# Replacement by replacement: a minibinder against a Phasin domain-containing protein

The target is a Phasin domain-containing protein.

Target sequence: MTQTKLEVPAELRDLAEKTIAQAERAFEMFFDAAGKSISTVPGPAADMSKQALTLTEQNIKTAFEHARKLVHATELEEAMRIQSEFLRSQFTNAGEHMKTITSVIMSAATKATENKS

Starting design, an 80-residue minibinder: PSFFYLFNSFQNATKGYLLAIAALRDDERDKRFAREKIREARGDLSSFELFLDDPEDGGEGEELAKNMRRFFDVLERLLD

In silico complex, binder last:
Amino acid sequence: MTQTKLEVPAELRDLAEKTIAQAERAFEMFFDAAGKSISTVPGPAADMSKQALTLTEQNIKTAFEHARKLVHATELEEAMRIQSEFLRSQFTNAGEHMKTITSVIMSAATKATENKS
Amino acid sequence: PSFFYLFNSFQNATKGYLLAIAALRDDERDKRFAREKIREARGDLSSFELFLDDPEDGGEGEELAKNMRRFFDVLERLLD
Repeated sequence: MTQTKLEVPAELRDLAEKTIAQAERAFEMFFDAAGKSISTVPGPAADMSKQALTLTEQNIKTAFEHARKLVHATELEEAMRIQSEFLRSQFTNAGEHMKTITSVIMSAATKATENKS
Repeated sequence: PSFFYLFNSFQNATKGYLLAIAALRDDERDKRFAREKIREARGDLSSFELFLDDPEDGGEGEELAKNMRRFFDVLERLLD
């Protein structure tokens, strides 16, 4: 099977990289705030929340790494392989992880808001 | 709030990118399929944009949406 080269315009790659970096910074800000809010909660609830937050952060970082790999792929077959591997990983946990992420971040944001009154 | 839609929009941008580069390879049928998926990705972006007045976004959501729209615009030009 002849591999197909990908001639991705520089403008497109630059926009993708910029967008990934912006999203990554936004998520980092949310996780930093959530982590600080969880640190003020006593006992086993804080431990469980930290574990959920850490797993969530790792999954999202993996998604960003995947996007970077995809943008830099030089062959279509390589890009399809990267996507297939990511989908398989995300398929097992995607729905549950997204609900968990939303719940943890929403809870942390709510507690931070209540503390400030 | 907008965090869920932000991540969803990002994943759809990734799907749009993959489909568009696959379509660059060959025929008009693949290009039509890519345009359909880009349209779907723009819809998800619009859902994210509904939350841009949310104070929790701090304005970076607006810049992200702008860059995603430019990304889709460039991608569609490649399909012409």

Every structure and binding effect described here is a computed estimate, not a measurement, and would need experiments to confirm it.

## 1. L6V/T14V/L75A

L6 and T14 sit on the binder's first helix, L75 on its third. In the starting design, L6 rests against the target's F27, T14 has marginal contact with the target's H66, A67 and L70, and L75 covers the target's L12. This design shortens both leucines and swaps T14's hydroxyl for a methyl.

It ranks worse than the starting design, which remains the best design so far. The prediction doesn't settle on a binding pose, so no new contacts can be read. Lost greasy surface at positions 6 and 75 is a plausible cause, but the three replacements can't be separated.

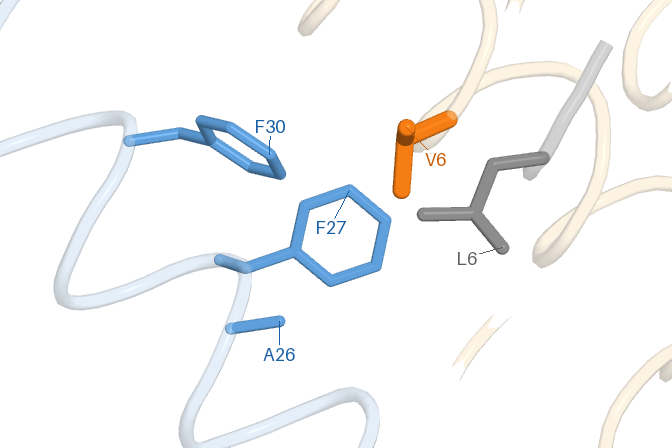
L6V on the binder, with the old side chain in gray, the new one in orange and the target's A26, F27 and F30 in blue. Here and below, any dashes link polar atoms that lie close in one sampled model; the discussion ignores those that don't recur across predictions.

## 2. F71W

F71, on the binder's third helix, lies against the target's L12, L15 and A16. The single replacement here puts a larger aromatic in its place.

Computed binding goes down, and F71 stays. Again the model finds no reliable pose. Tryptophan is still aromatic and mostly greasy, so its extra bulk is the likelier problem, though without a pose that remains a guess.

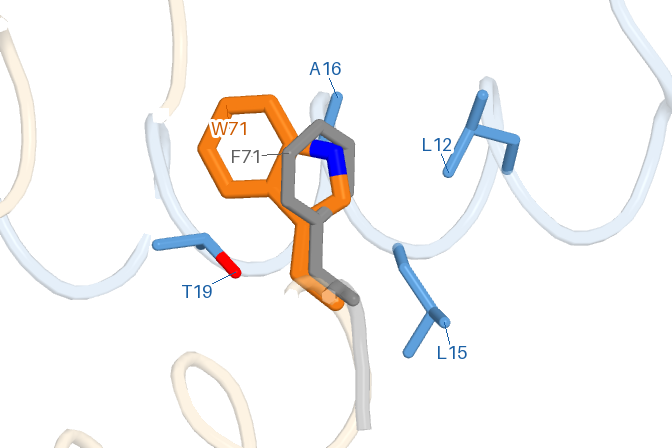
F71W laid onto the earlier design's pose, near the target's L12, L15, A16 and T19.

## 3. Q11V/A22Y/R25F

All three positions are on the binder's first helix. Q11 comes only marginally near the target's Q90, A22 just reaches the target's L76, and R25 lies along that same L76. The replacements remove a polar side chain and a charged one, and add two large aromatics.

This design is a poorer predicted binder, so none of the three is kept. No dependable pose emerges. Crowding from two new rings is possible, but the design can't say which replacement does the harm.

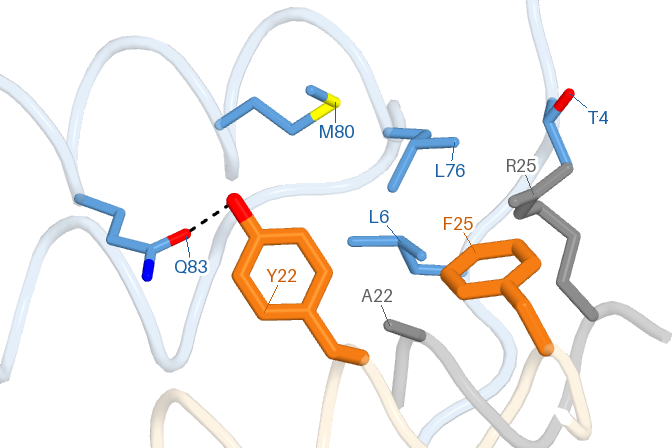
R25F and A22Y on the binder, near the target's T4, L6, L76, M80 and Q83.

## 4. L18Y

L18, in the middle of the binder's first helix, touches the target's L70, A79, M80 and Q83. Tyrosine replaces it, alone.

Predicted affinity increases, and Y18 is carried forward in the new best design so far. Y18 keeps L70, M80 and Q83 but gives up A79. Elsewhere, the binder's F3 gains the target's A26 and its M68 gains T19, while F7 loses M98. Tyrosine probably suits this patch because it is both greasy and polar, as the patch is.

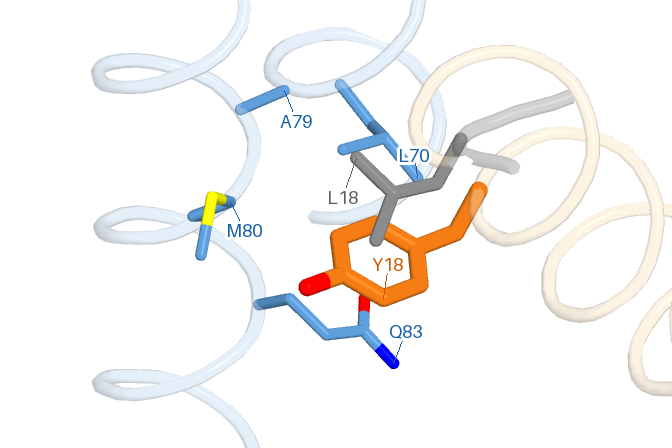
L18Y on the binder, near the target's L70, A79, M80 and Q83.

## 5. I21L/D30A

I21, on the binder's first helix, contacts the target's L6. D30, on the second helix, has no lasting contact with the target. One replacement reshapes a greasy side chain; the other removes a charge.

The design ranks about level with the best design so far, and neither replacement is adopted. L21 still meets L6, and A30 still touches nothing on the target. Leucine and isoleucine are equal in size and similarly greasy, which fits the flat result.

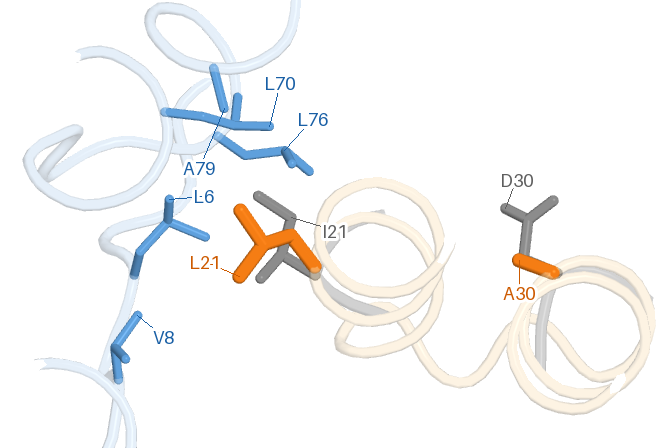
I21L and D30A on the binder, near the target's L6, V8, L70, L76 and A79.

## 6. Y17F/Y18L

These neighbors share the binder's first helix. Y17 covers the target's L12, L70 and V71; Y18 covers L70, M80 and Q83. Both replacements remove a hydroxyl, and the second also removes a ring.

Predicted affinity decreases sharply, so both tyrosines stay. The pose is no longer trustworthy. Since leucine at 18 also trails tyrosine in design 4, Y18L probably contributes, but Y17F is never tested alone.

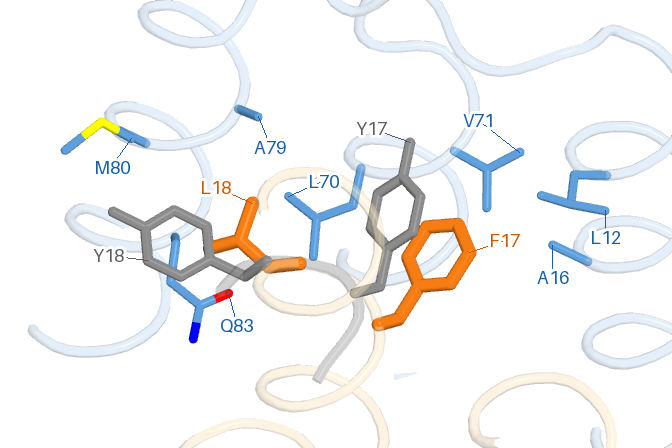
Y18L and Y17F on the binder, near the target's L12, A16, L70, V71, A79, M80 and Q83.

## 7. V74L

V74, on the binder's third helix, touches the target's E11 and L12. Leucine is one carbon longer and just as greasy.

Computed binding is essentially unchanged, and V74 is retained. L74 makes the same two contacts, while the binder's Y17 loses its own contact with L12. The extra carbon seems to bring nothing that the model rewards.

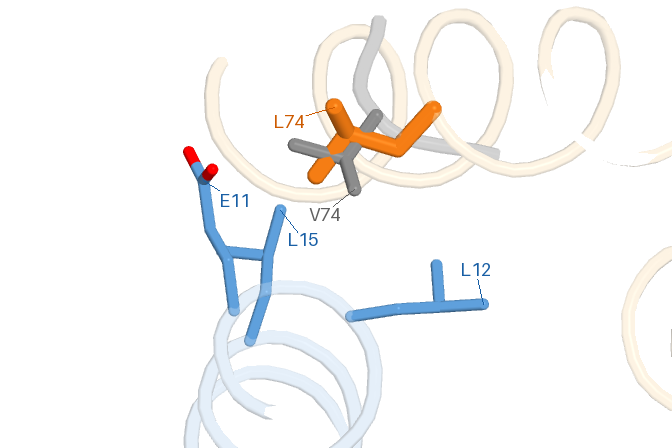
V74L on the binder, near the target's E11, L12 and L15.

## 8. F3Y/A22L/D57N

F3 and A22 are on the binder's first helix, D57 on its third. F3 sits among the target's A26, F27 and F30, A22 has slight contact with L76, and D57 has no lasting contact.

This one is a better predicted binder, and all three replacements carry forward. Y3 keeps the same three neighbors, L22 now reaches the target's M80, and N57 remains clear of the target. The greasy pairing of L22 with M80 may help, but the gain belongs to the set.

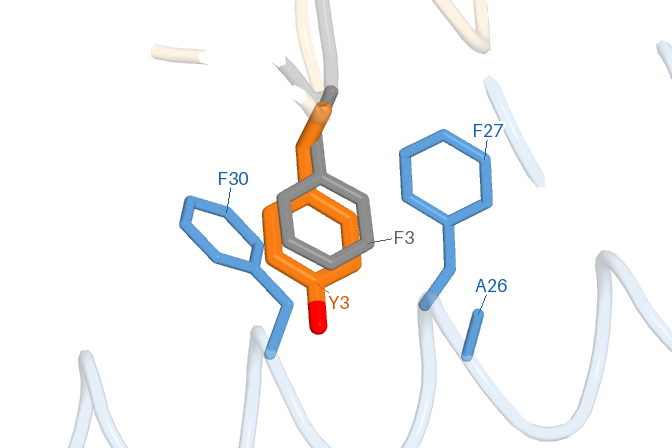
F3Y on the binder, near the target's A26, F27 and F30.

## 9. I21L

Here I21, still against the target's L6, is replaced by leucine alone in the updated background.

The ranking barely moves, and I21 stays. L21 holds the same contact with L6. As in design 5, the likely reading is that either greasy shape serves here.

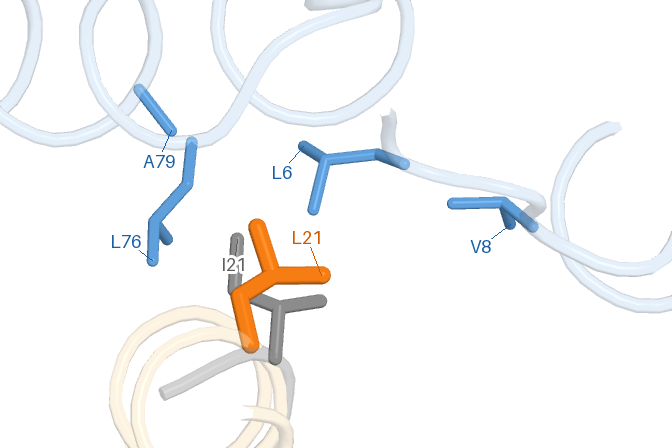
I21L on the binder, near the target's L6, V8, L76 and A79.

## 10. Y18L/I21R/P55A

Y18 touches the target's L70, M80 and Q83, and I21 touches L6. P55, on the binder's third helix, has no lasting contact. The set removes a tyrosine, puts a positive charge at position 21 and replaces a proline.

It ranks far worse than the best design so far, and nothing is kept. No firm pose is predicted. A charge facing greasy L6 is a reasonable suspect alongside the loss of Y18, but the set doesn't divide the blame.

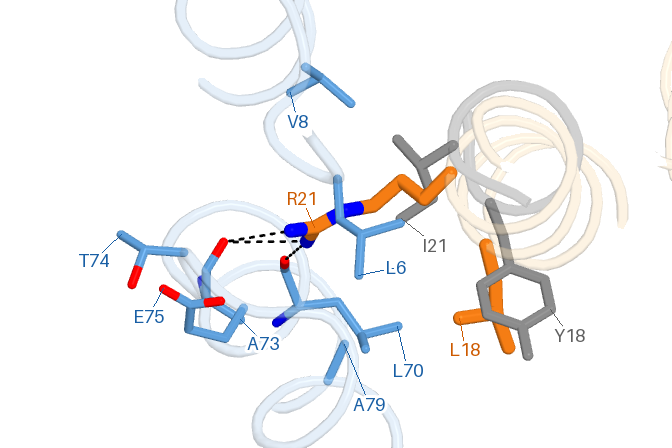
I21R and Y18L on the binder, near the target's L6, V8, L70, A73, T74, E75 and A79.

## 11. F10H

F10, on the binder's first helix, contacts the target's I20, A63, F64 and A67. Histidine is a smaller, more polar aromatic.

Predicted affinity holds steady, and F10 is retained. H10 keeps F64, drops the other three and picks up the target's T19 and A23. Its polarity may suit T19 well enough to offset the lost greasy contact.

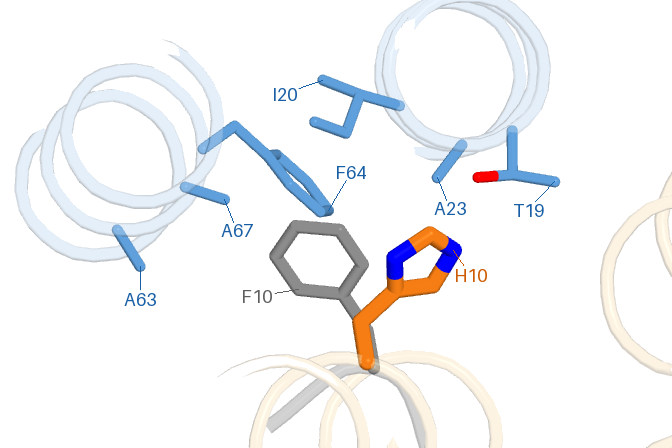
F10H on the binder, near the target's T19, I20, A23, A63, F64 and A67.

## 12. P1S/N67S

P1 begins the binder's leading loop and, in the best design so far, has no lasting contact with the target. N67, on the third helix, hydrogen-bonds to the target's Q22. Both become serine.

Computed binding goes up by a large margin, and both serines carry forward. S1 now touches the target's F30, and S67 hydrogen-bonds to both T19 and Q22. The binder's E60 gains A26 and M29, and F10 gains A23; M68 loses T19 and L78 loses P9. A small polar side chain plausibly suits T19 and Q22, but this pair alone doesn't show which serine matters more.

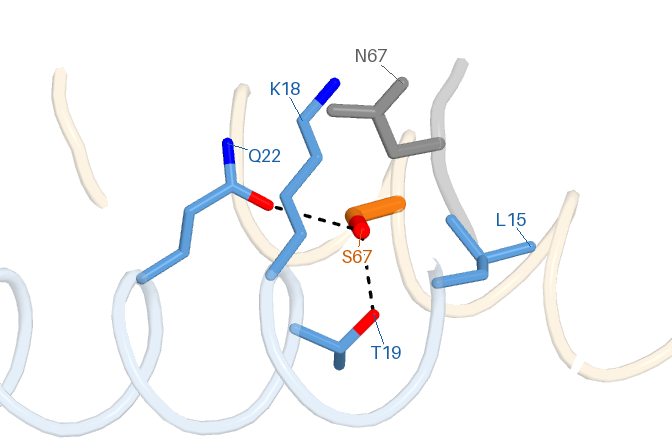
N67S on the binder, near the target's L15, K18, T19 and Q22.

## 13. S1P

This design replaces S1, which touches the target's F30, with proline and leaves S67 in place.

It is a far poorer predicted binder, so S1 stays. P1 has no lasting contact, although the binder's L78 regains P9. Serine at position 1 therefore appears necessary for most of the gain in design 12. Proline's stiffness may matter, but one lost contact doesn't fully explain so large a drop.

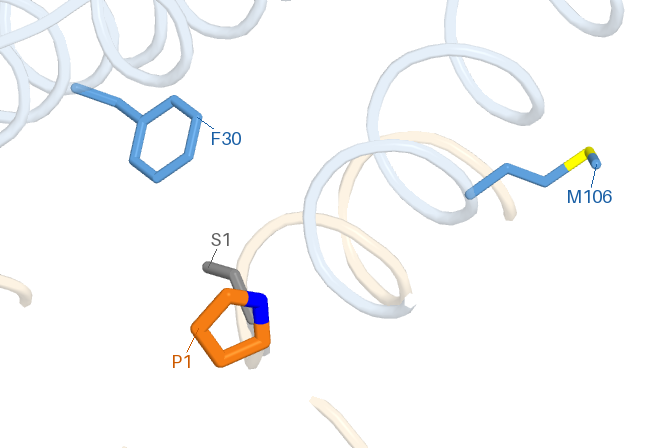
S1P on the binder, near the target's F30 and M106.

## 14. A23S/K31R/V74L

A23, on the binder's first helix, and K31, on its second, lack lasting contact with the target. V74 touches the target's E11 and L12.

The design comes out about even, and none of the set is adopted. L74 adds L15, but Y17 loses L12 and the binder's R77 loses its salt bridge with E11. These gains and losses may simply balance.

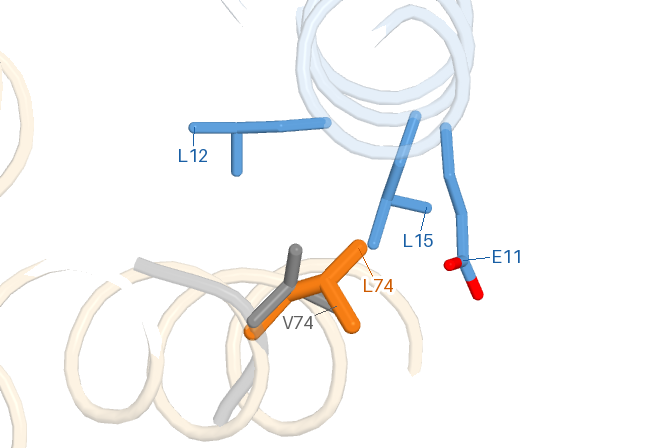
V74L on the binder, near the target's E11, L12 and L15.

## 15. L24E

L24, near the end of the binder's first helix, only skims the target's L6. Glutamate replaces grease with negative charge.

There is no real change in rank, and L24 remains. E24 lightly meets L6 and E7, and R77's salt bridge with E11 disappears. Placing an acid near the acidic E7 looks unfavorable, but so slight a contact probably carries little weight.

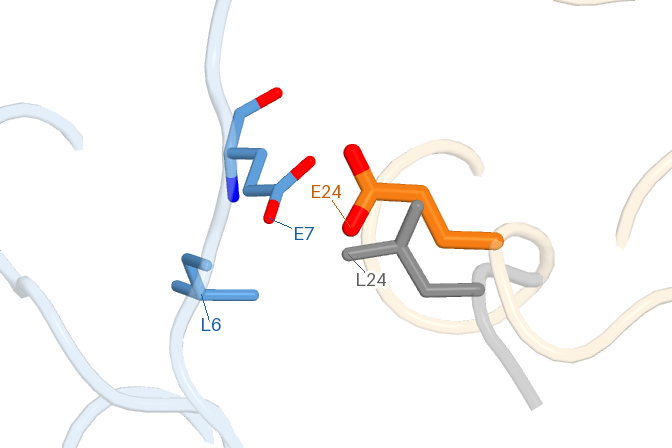
L24E on the binder, near the target's L6 and E7.

## 16. F4S/T14I/M68L

F4 and T14 are on the binder's first helix, M68 on its third. F4 has no lasting contact, T14 touches the target's A67, and M68 has a faint contact with T19.

Predicted affinity is about the same, so the set is dropped. I14 keeps A67 and L68 meets T19 more firmly. The binder's E60 gains hydrogen bonds to Q22 and E63 touches it too, while S67 loses its bond there. One set of polar contacts seems to stand in for another.

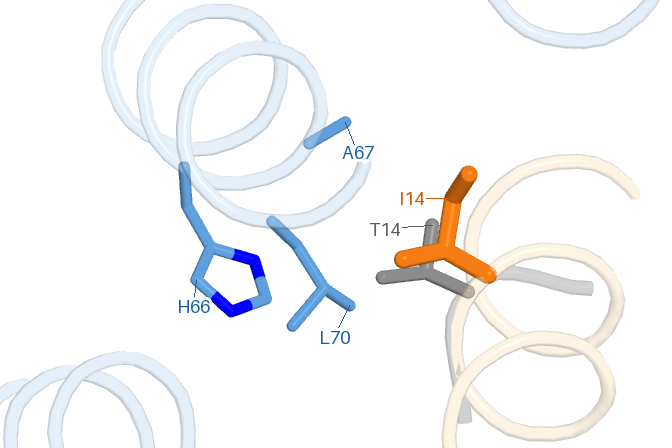
T14I on the binder, near the target's H66, A67 and L70.

## 17. Y3W/Y17M/L75M

Y3 contacts the target's A26, F27 and F30; Y17 covers L12, L70 and V71; L75 covers L12. The set enlarges one aromatic and puts flexible methionine at the other two positions.

It ranks far worse, and all three original residues stay. W3 keeps its neighbors. M17 gains A67 but loses L12, which M75 now meets only weakly, and the binder's F10 loses I20 and A67. Poorer cover over L12 is a likely factor, though no single replacement can be blamed.

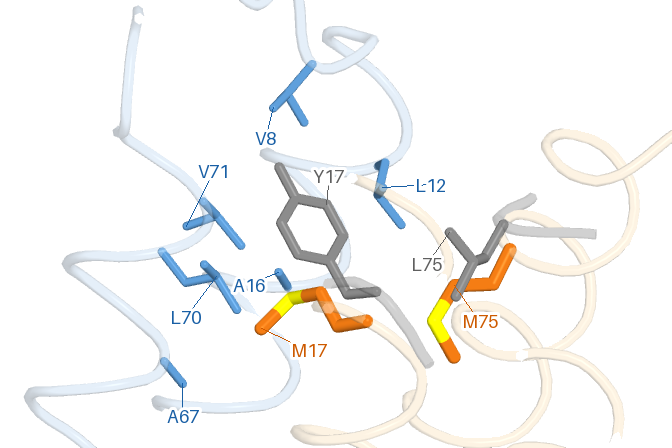
Y17M and L75M on the binder, near the target's V8, L12, A16, A67, L70 and V71.

## 18. Y3F/Y18L/G43R

Y3 touches the target's A26, F27 and F30, and Y18 touches L70, M80 and Q83. G43, on the binder's second helix, has no lasting contact.

Computed binding goes down, and nothing is carried forward. F3 keeps all three neighbors and R43 stays clear of the target. L18 meets A79 and Q83 but loses L70 and M80, while L22 gains L76. Losing tyrosine's mixed character at 18 fits the drop, as in design 4, though Y3F may contribute.

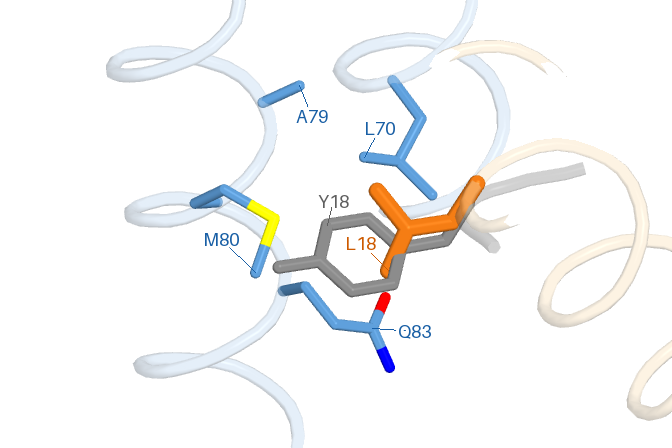
Y18L on the binder, near the target's L70, A79, M80 and Q83.

## The best design overall

The best design is the one from design 12, which ranks far better than the start. It carries P1S, F3Y, L18Y, A22L, D57N and N67S.

Final design: SSYFYLFNSFQNATKGYYLAILALRDDERDKRFAREKIREARGDLSSFELFLDDPENGGEGEELAKSMRRFFDVLERLLD

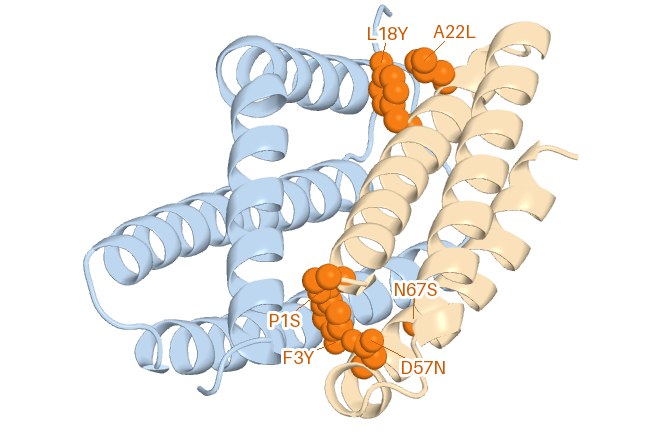
The whole final complex, with the target in pale blue, the binder in pale orange and the side chains that differ from the start as orange spheres.

## What this target wants from a binder

The predictions favor a binder whose first and third helices lay a mostly greasy surface on the target, with polar groups at chosen points. On the first helix, tyrosine at 18 is the best-supported choice: it beats leucine when tested alone, and every set that restores leucine ranks lower. Position 21 accepts isoleucine or leucine against the target's L6, while arginine appears only in a set that fails badly. Position 10 tolerates phenylalanine or histidine.

On the third helix, phenylalanine at 71 is favored over tryptophan against L12, L15 and A16. Position 74 takes valine or leucine equally. Leucine at 75 looks worth keeping over L12, since the sets with alanine or methionine there both rank lower, but neither tests it alone. Serine at 67 offers hydrogen bonds to T19 and Q22, though its separate value is unproven.

At the binder's start, serine at 1 is strongly favored over proline, for reasons the contacts only partly show. Tyrosine at 3 and leucine at 22 arrive in a successful set, so their individual shares are unknown. The salt bridge from the binder's R77 to the target's E11 looks dispensable, since two designs lose it without dropping in rank. What the predictions advise against is trading Y18 for leucine, enlarging F71, or returning proline to position 1.